Substitutions in a nanobody against a CopG family transcriptional regulator

The target is a CopG family transcriptional regulator from Euryarchaeota.

Target sequence: MFRKDSRSRTKRVRKLDMNRVKDFKWELDQILKELPESVKGNIKGSVYAKASKLGIKETKEFIIQKEKEGIISEEMGRKIVKLLYRYARYRS

Starting nanobody, the first baseline, numbered sequentially like the target: QVQLQESGGGLVQAGGSLRLSCTASGRTLSLNSMGWFRQAPGKDREFVAAIDLILDTTDNAGSVKGRFTISRDNAKNTVYLQMNSLKPEDTAVYYCAASESDDRFTESTVNYWGQGTQVTVSS

Backbone model:
């Protein structure tokens, strides 16, 4: 019997640990506390979506871009990146 | 996009100490790790020590373990290599290195190099 085989097609990358989302979101909110609400909401949504679906590397690139654009400070960016890696695990 | 500047090299007697500094400038948020390599005359460049800028964990080559300590200033983009109990075989050009990679800190994963600073340990 044969069938279509998806082996080697699923890639495990470093993504947000879905068992720790509540704590991650709370800490992210504290880091972004001083930003205007619309900016904060946009960053929180993008970070969560990218970290959960794409990976930590892609999310870090997003944060770097926001720091480059002046939307977040370098200090804020460093805190977010540290948070991303603290809450990451390898998964698909 | 990142520039590295070393300082602190020089001449020291065996058993002495030196502290090397490396300051990163430019777009340093991209960096995951920084560290040091060294190259003695006629030898390949070798790993000395590294620090993970995100987790603050460190790694040292076996030959310098217990004698060299890598650290950093949390408020600045500066990494330090404290070199104690120096031996003549520590004589080399010391290069600051920085990597944007999540992979192990090796010569092949380094993205940025300093120009190097000479350390000479006399007997």
């Amino acid at each position: 019997m044969f069938r279509k085989d998806s082996r080697s097609r699923t890639k495990r990358v470093r993504k947000l640990d879905m068992n720790r989302v509540k704590d991650f979101k709370w800490e992210l909110d504290q880091i972004l506390k001083e930003l205007p609400e619309s900016v904060k909401g946009n960053i929180k949504g993008s970070v969560y979506a990218k970290a959960s679906k794409l990976g930590i590397k892609e999310t870090k690139e997003f944060i770097i871009q926001k720091e480059k654009e002046g939307i977040i400070s370098e200090e804020m960016g460093r805190k977010i990146v540290k948070l991303l890696y603290r809450y990451a695990r390898y998964r698909s | 996009q990142v520039q590295l500047q070393e300082s602190g090299g020089g001449l020291v007697q065996a058993g002495g100490s030196l502290r090397l500094s490396c300051t990163a400038s430019g777009r340093t948020l991209s960096l995951n790790s920084m560290g040091w390599f060294r190259q003695a005359p006629g030898k390949d460049r070798e790993f000395v020590a590294a620090i993970d800028l995100i987790l603050d964990t460190t790694d040292n080559a076996g030959s310098v373990k217990g004698r060299f300590t890598i650290s950093r200033d949390n408020a600045k983009n500066t990494v330090y290599l404290q070199m104690n109990s120096l031996k003549p075989e520590d004589t080399a050009v010391y290069y600051c290195a920085a990597s944007e990679s999540d992979d192990r800190f090796t010569e092949s994963t380094v993205n940025y190099w300093g120009q190097g600073t000479q350390v000479t340990v006399s007997s």

The structures and effects described here are likely, but they are unverified predictions from a structural model, not measurements.

Trial 1 combined L31F in CDR1 with D102E in CDR3. The pair is predicted to be tolerated, ranking about level with the baseline, which was kept. Residue 31 made only slight contact with target Lys60, as leucine or as phenylalanine. Asp102 had packed against target Lys57 and Tyr85 and hydrogen-bonded to Tyr85. Glu102 kept both Tyr85 contacts, lost Lys57 and formed a salt bridge with target Arg14. Glutamate has the same negative charge on a slightly longer side chain, which probably explains why so little changed.

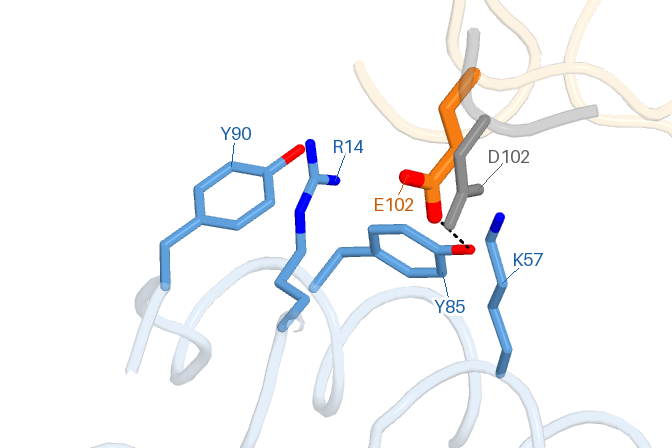
D102E with target residues Arg14, Lys57, Tyr85 and Tyr90; the old side chain is gray, the new one orange and the target blue. Dashes in these pictures mark polar contacts in a single prediction; the description keeps to bonds found in a majority of the models.

Trial 2 tested L29I and S30Y, neighbors in CDR1. Predicted affinity decreased sharply, and the baseline was retained. Leu29 had packed among target Ile64, Glu67, Gly77 and Arg78, while the backbone of Ser30 hydrogen-bonded to target Lys60. The model gave no dependable placement for either new residue. Isoleucine is as greasy as leucine but branches closer to the backbone, so shape may matter here; tyrosine is also far bulkier than serine, and the trial cannot separate the two.

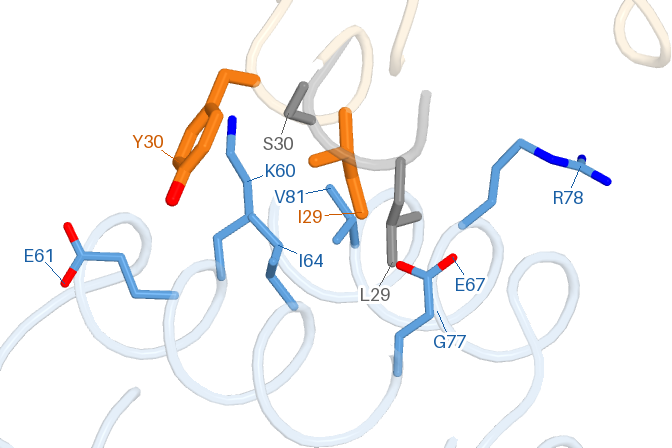
L29I and S30Y with target residues Lys60, Glu61, Ile64, Glu67, Gly77, Arg78 and Val81.

Trial 3 paired N32D in CDR1 with D102R in CDR3. The double mutant underperformed the baseline in silico, so it was not carried forward. Asn32 had hydrogen-bonded to target Lys60, and Asp102 had contacted target Lys57 and Tyr85. Neither replacement was placed with confidence. Arg102 brings positive charge close to the target's Lys57 and Arg14, and repulsion there is a plausible cause, although the share owed to N32D is unknown.

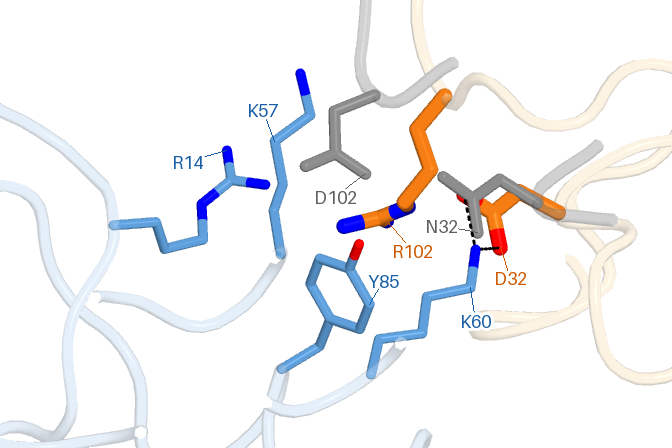
N32D and D102R with target residues Arg14, Lys57, Lys60 and Tyr85.

Trial 4 introduced two tryptophans, S30W in CDR1 and E100W in CDR3. This combination is predicted to be damaging, and the baseline stood. Ser30 had offered its backbone to target Lys60 in a hydrogen bond, and Glu100 had touched the same lysine only lightly. The modelled positions of both tryptophans were unreliable. Each is much larger than the residue it replaced, so crowding is a reasonable guess, but not one the contacts can confirm.

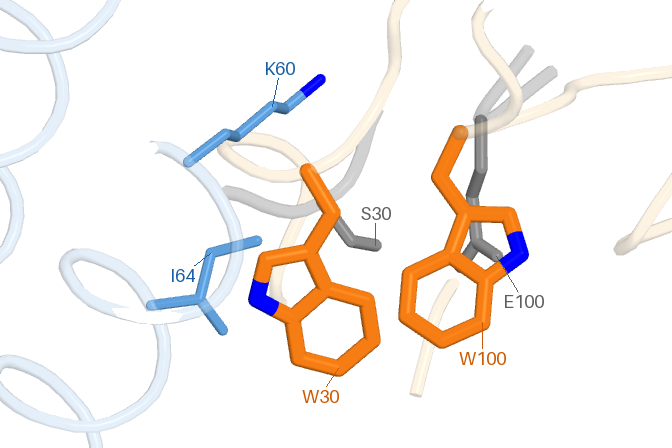
S30W and E100W with target residues Lys60 and Ile64.

Trial 5 joined L29A in CDR1 to D102I in CDR3. In silico it fell far below the baseline, which remained in place. Alanine is too small to fill the space Leu29 had occupied against target Ile64, Glu67, Gly77 and Arg78. Isoleucine, for its part, cannot make the hydrogen bond that Asp102 had made to target Tyr85. Both losses probably contributed, but the new residues had no trustworthy pose and their effects cannot be divided.

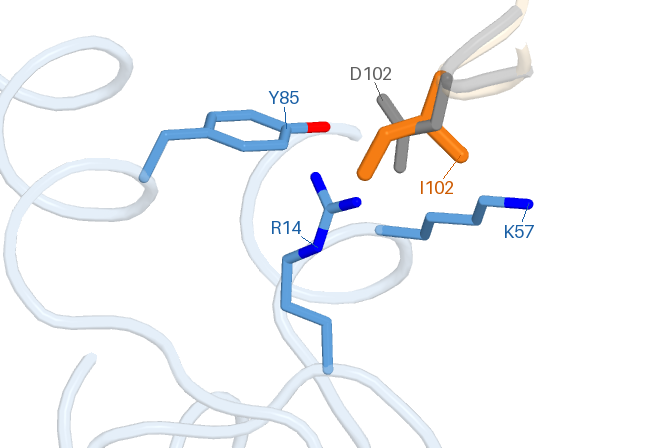
D102I, laid onto the earlier design's pose, with target residues Arg14, Lys57 and Tyr85.

Trial 6 brought together L53W in CDR2 and D103G in CDR3. It is predicted to be advantageous, and the double mutant became the new baseline. Leu53 had only grazed target Lys82, whereas Trp53 packed against target Arg78; a broad aromatic ring can lie well against arginine, which may account for part of the gain. Residue 103 had no steady target contact before or after. Elsewhere, binder Arg27 exchanged its packing on target Lys68 for a salt bridge with Glu61, and binder Asn77 gained a hydrogen bond to target Glu74, while Asp102 lost its hydrogen bond to Tyr85. The two substitutions were not tested apart.

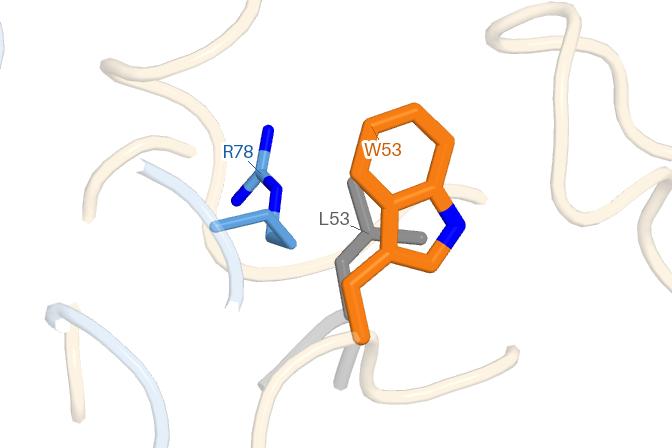
L53W with target residue Arg78.

Trial 7 altered three consecutive CDR1 residues with L29Y, S30W and L31D. The computed result was far worse than the new baseline, which was kept. In that baseline Leu29 also packed on target Glu74, and the backbone of Leu31 hydrogen-bonded to target Arg78. The model could not position the new residues reliably. Tyrosine and tryptophan are both much bulkier than what they replaced, so this stretch may lack room for them, though L31D could also have done harm.

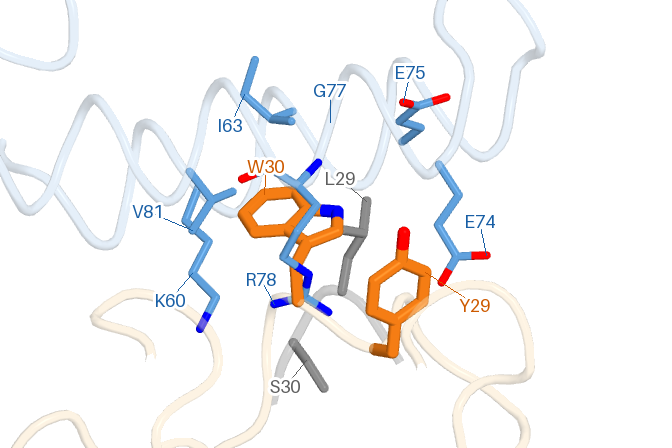
L29Y and S30W, laid onto the earlier design's pose, with target residues Lys60, Ile63, Glu74, Glu75, Gly77, Arg78 and Val81.

Trial 8 applied L29F and L31Y in CDR1 with D102A in CDR3. Predicted affinity again dropped steeply, leaving the baseline unchanged. Asp102 had by now formed a salt bridge with target Arg14 while packing on Arg14 and Tyr85. Alanine has no charge with which to keep that bridge, one likely source of loss. Phenylalanine at 29 may be another, since it is larger than leucine, but no confident structure exists to weigh them.

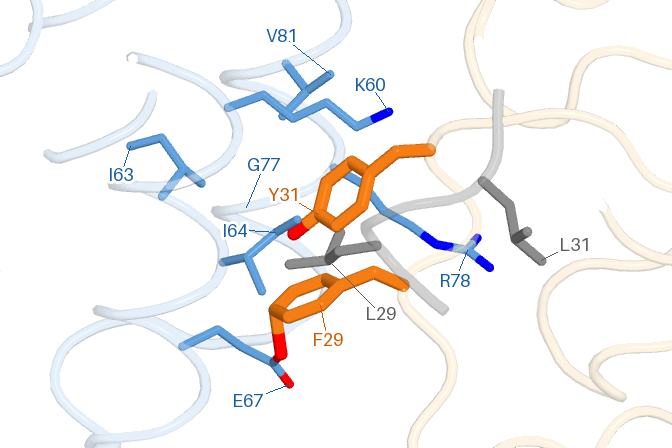
L29F and L31Y with target residues Lys60, Ile63, Ile64, Glu67, Gly77, Arg78 and Val81.

Trial 9 made L31I in CDR1 together with E100D and V110A in CDR3. The triple mutant outperformed the baseline in silico and replaced it. Ile31 kept the backbone hydrogen bond to target Arg78, Asp100 still made only slight contact with target Lys60, and residue 110 had no steady target contact in either form. Asp102, itself unchanged, regained a hydrogen bond to target Tyr85. All three substitutions are mild in character, and the direct contacts do not show which of them helped.

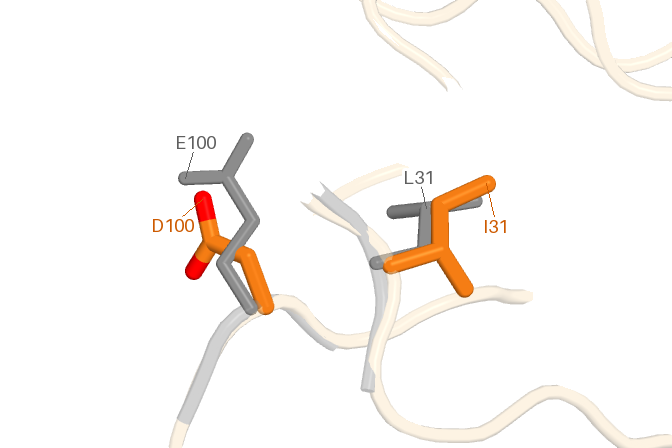
L31I and E100D, with no target residue close enough to be drawn.

Trial 10 set S30Q in CDR1 beside W53E in CDR2. The pair is predicted to be strongly damaging, and the baseline was not replaced. Gln30 preserved the backbone hydrogen bond to target Lys60. Glu53, however, lost the packing on target Arg78 and made only slight contact with Lys82. Binder Arg27 moved its salt bridge from target Glu61 to Glu67 and its packing from Ile64 to Lys68, and Leu29 lost Glu74. Giving up the broad aromatic surface at 53 is the likeliest reason visible in the contacts, though S30Q may have contributed.

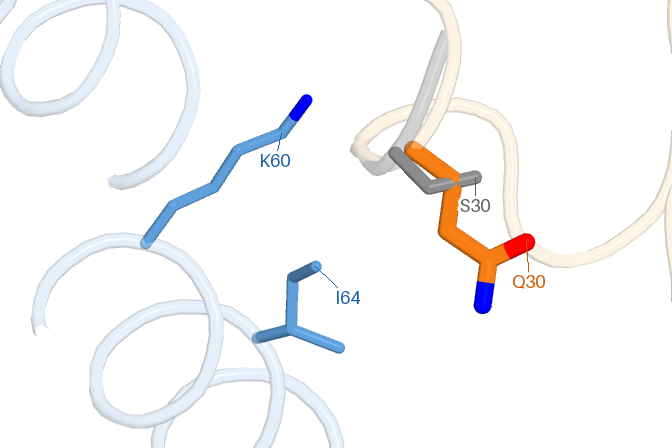
S30Q with target residues Lys60 and Ile64.

Trial 11 changed all three CDRs, with L29M, D56S and D102L. In silico it ranked far below the baseline, which carried on. Two acidic residues were removed at once: Asp56 had formed a salt bridge with target Lys82, and Asp102 one with target Arg14. Neither serine nor leucine can replace such charge pairing. That probably hurt, but Met29 changed the packed CDR1 position too, and none of the three was placed with confidence.

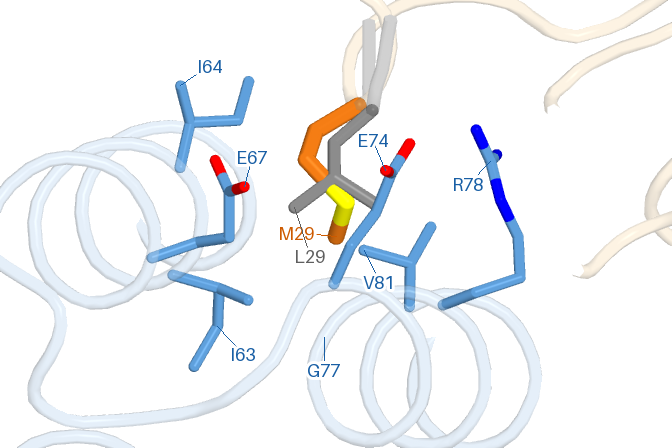
L29M, laid onto the earlier design's pose, with target residues Ile63, Ile64, Glu67, Glu74, Gly77, Arg78 and Val81.

Trial 12 combined L29K and I31V in CDR1 with W53Y in CDR2. The outcome was a large predicted loss, so the baseline stayed. Lys29 might have been expected to pair with target Glu67 or Glu74, yet no reliable pose supports this. Burying a charged chain where leucine had packed, partly against target Ile64 and Gly77, is probably costly. Tyr53 is still aromatic but smaller than tryptophan, and its own effect cannot be read from this combination.

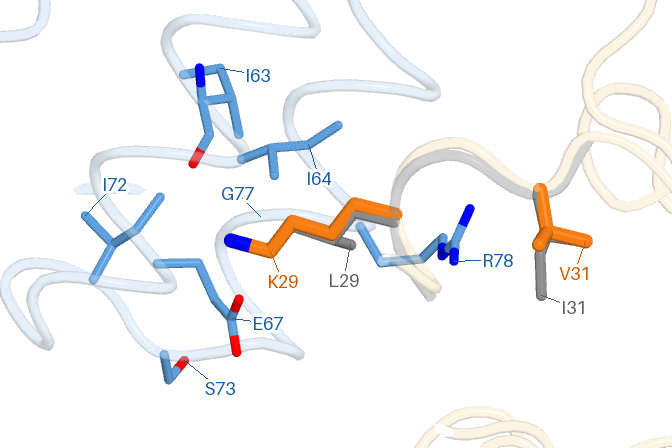
L29K and I31V, laid onto the earlier design's pose, with target residues Ile63, Ile64, Glu67, Ile72, Ser73, Gly77 and Arg78.

Trial 13 confined itself to CDR1, with L29M and I31A. It greatly underperformed the baseline in silico and was set aside. Methionine is about as large and greasy as leucine, but it is unbranched and more flexible, so it may not fill the same space as well. Ala31 is smaller than isoleucine; since residue 31 reached target Arg78 through its backbone, the side chain's part in the loss is unclear.

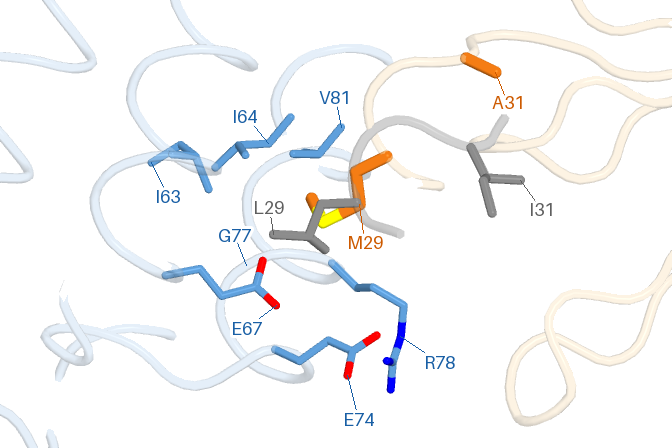
L29M and I31A with target residues Ile63, Ile64, Glu67, Glu74, Gly77, Arg78 and Val81.

Trial 14 reworked CDR2 with I54Y, L55G and T57S. Predicted affinity fell heavily, and the baseline was retained. Ile54 had packed against target Tyr85; Leu55 and Thr57 had no steady target contact. Glycine at 55 could loosen the loop and tyrosine at 54 is larger than isoleucine, but the uncertain pose does not show which mattered.

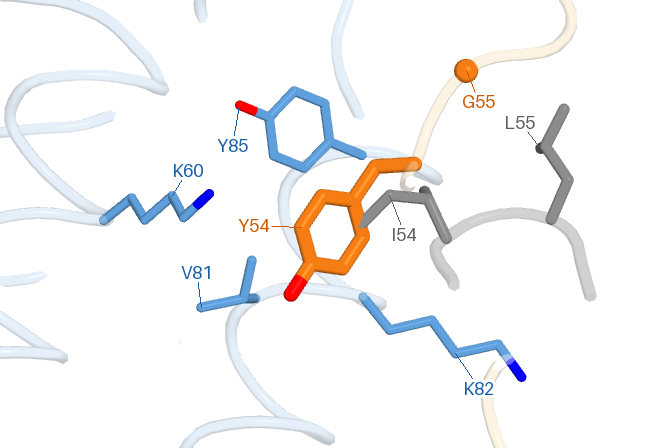
I54Y and L55G with target residues Lys60, Val81, Lys82 and Tyr85.

Trial 15 joined N32Y in CDR1 with D102E in CDR3. The computed ranking was far worse, and the baseline held. Glu102 retains the negative charge that had paired with target Arg14, and D102E was tolerated beside L31F in the original design. Suspicion therefore leans toward Tyr32, a much larger residue than the asparagine that had hydrogen-bonded to target Lys60. The baseline had changed in between, however, so this remains a guess.

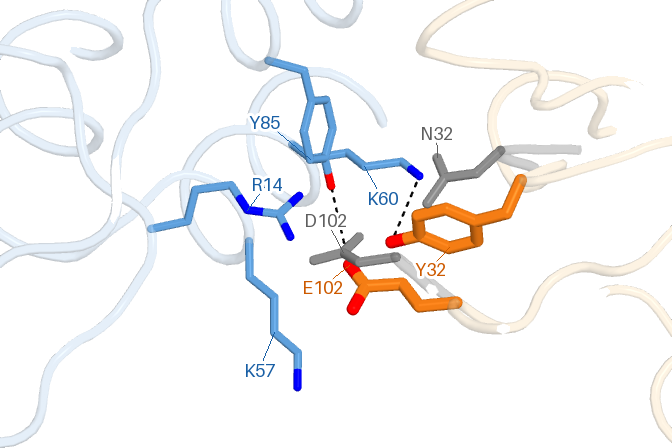
N32Y and D102E with target residues Arg14, Lys57, Lys60 and Tyr85.

Trial 16 placed L29E beside S30G in CDR1. This pair is predicted to be severely damaging, and the baseline was unaffected. Leu29 had packed close to target Glu67 and Glu74, so a glutamate there would bring like charges together, a probable source of loss. Gly30 could in principle still offer its backbone to target Lys60, but the model did not place it with confidence.

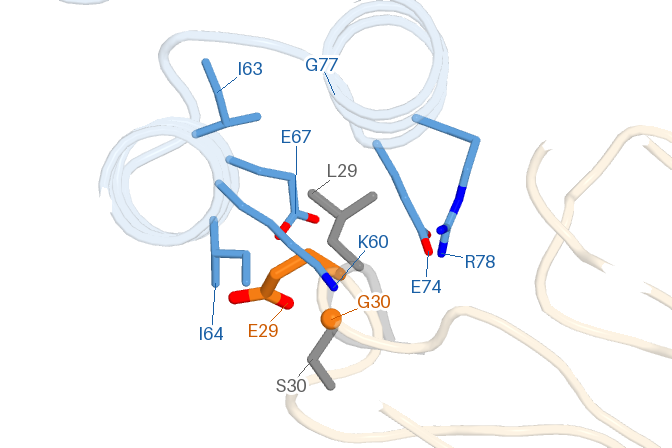
L29E and S30G, laid onto the earlier design's pose, with target residues Lys60, Ile63, Ile64, Glu67, Glu74, Gly77 and Arg78.

Trial 17 tested R27Y and L29S, both in CDR1. Its predicted affinity was far lower than the baseline's, and nothing was carried forward. Arg27 had formed a salt bridge with target Glu61 and packed on Ile64; tyrosine lacks the positive charge for that bridge. Ser29 is small and polar where leucine had packed. Either change could plausibly hurt, and their shares are unresolved.

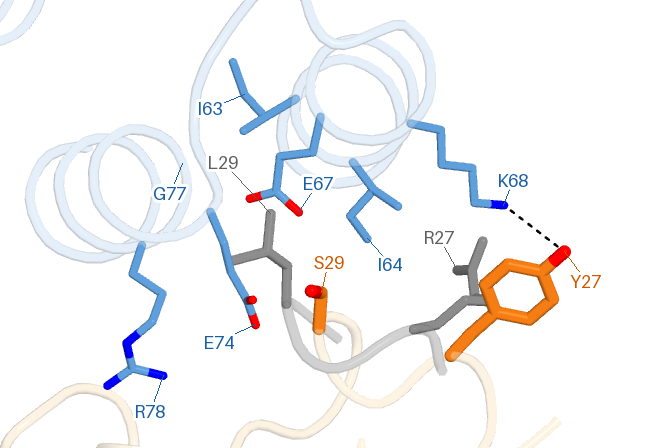
R27Y and L29S with target residues Ile63, Ile64, Glu67, Lys68, Glu74, Gly77 and Arg78.

Trial 18 returned to L29I and S30Y, this time in the improved baseline. The pair was again far worse in silico, and the baseline was kept. Neither new residue had a dependable position. The repeat suggests that the penalty does not depend on the substitutions gained since the pair was first tried, but it still does not separate isoleucine's shape from tyrosine's bulk.

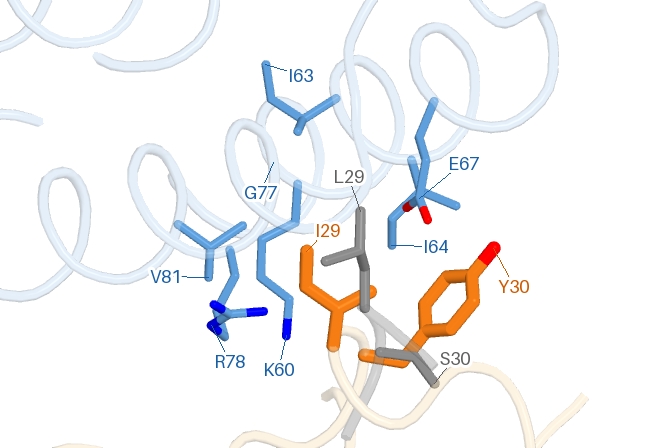
L29I and S30Y with target residues Lys60, Ile63, Ile64, Glu67, Gly77, Arg78 and Val81.

The overall best was the baseline set in Trial 9, carrying L31I, L53W, E100D, D103G and V110A. It is predicted to be far better than the starting design, with moderate confidence in its modelled interface.

Final sequence: QVQLQESGGGLVQAGGSLRLSCTASGRTLSINSMGWFRQAPGKDREFVAAIDWILDTTDNAGSVKGRFTISRDNAKNTVYLQMNSLKPEDTAVYYCAASDSDGRFTESTANYWGQGTQVTVSS

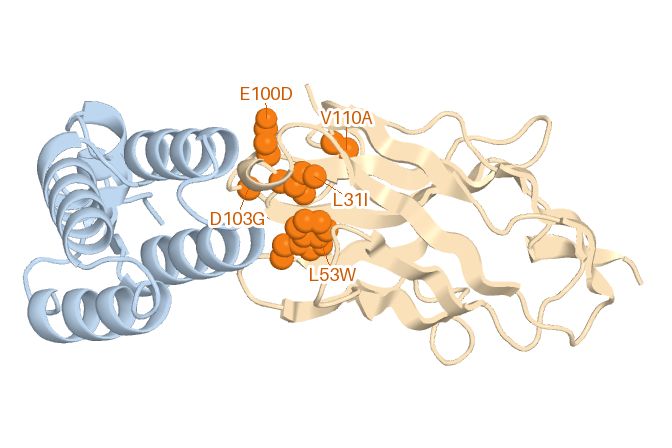
The whole final complex, with the target pale blue, the binder pale orange and the side chains that differ from the start shown as orange spheres.

The predictions favor a binder that meets this target's helices with a greasy CDR1 center ringed by polar and charged contacts. Position 29 carries the most consistent signal: leucine packs among target Ile64, Glu67, Glu74, Gly77 and Arg78, and every combination that replaced it, whether with a smaller, larger, charged or differently shaped residue, ranked far worse. It was never changed alone, so the evidence is strong in pattern but not isolated.

Position 30 is best left as serine, since every combination that altered it lost; its backbone contact to target Lys60 survived in glutamine, so that bond alone was not enough. At 31, isoleucine came with a gain and phenylalanine was tolerated, each in company. Asparagine at 32 is the safer choice beside Lys60, and arginine at 27 suits target Glu61, though the evidence for each is confounded.

In CDR2, tryptophan at 53 appears to suit target Arg78, isoleucine at 54 packs on Tyr85, and an acidic residue at 56 can pair with Lys82. In CDR3, position 102 favors an acidic side chain, close to target Arg14 and Tyr85; aspartate is the safer choice, as glutamate's record is mixed. What to avoid, on these predictions, is positive or greasy replacement at 102, loss of the aromatic ring at 53, and any disturbance of Leu29.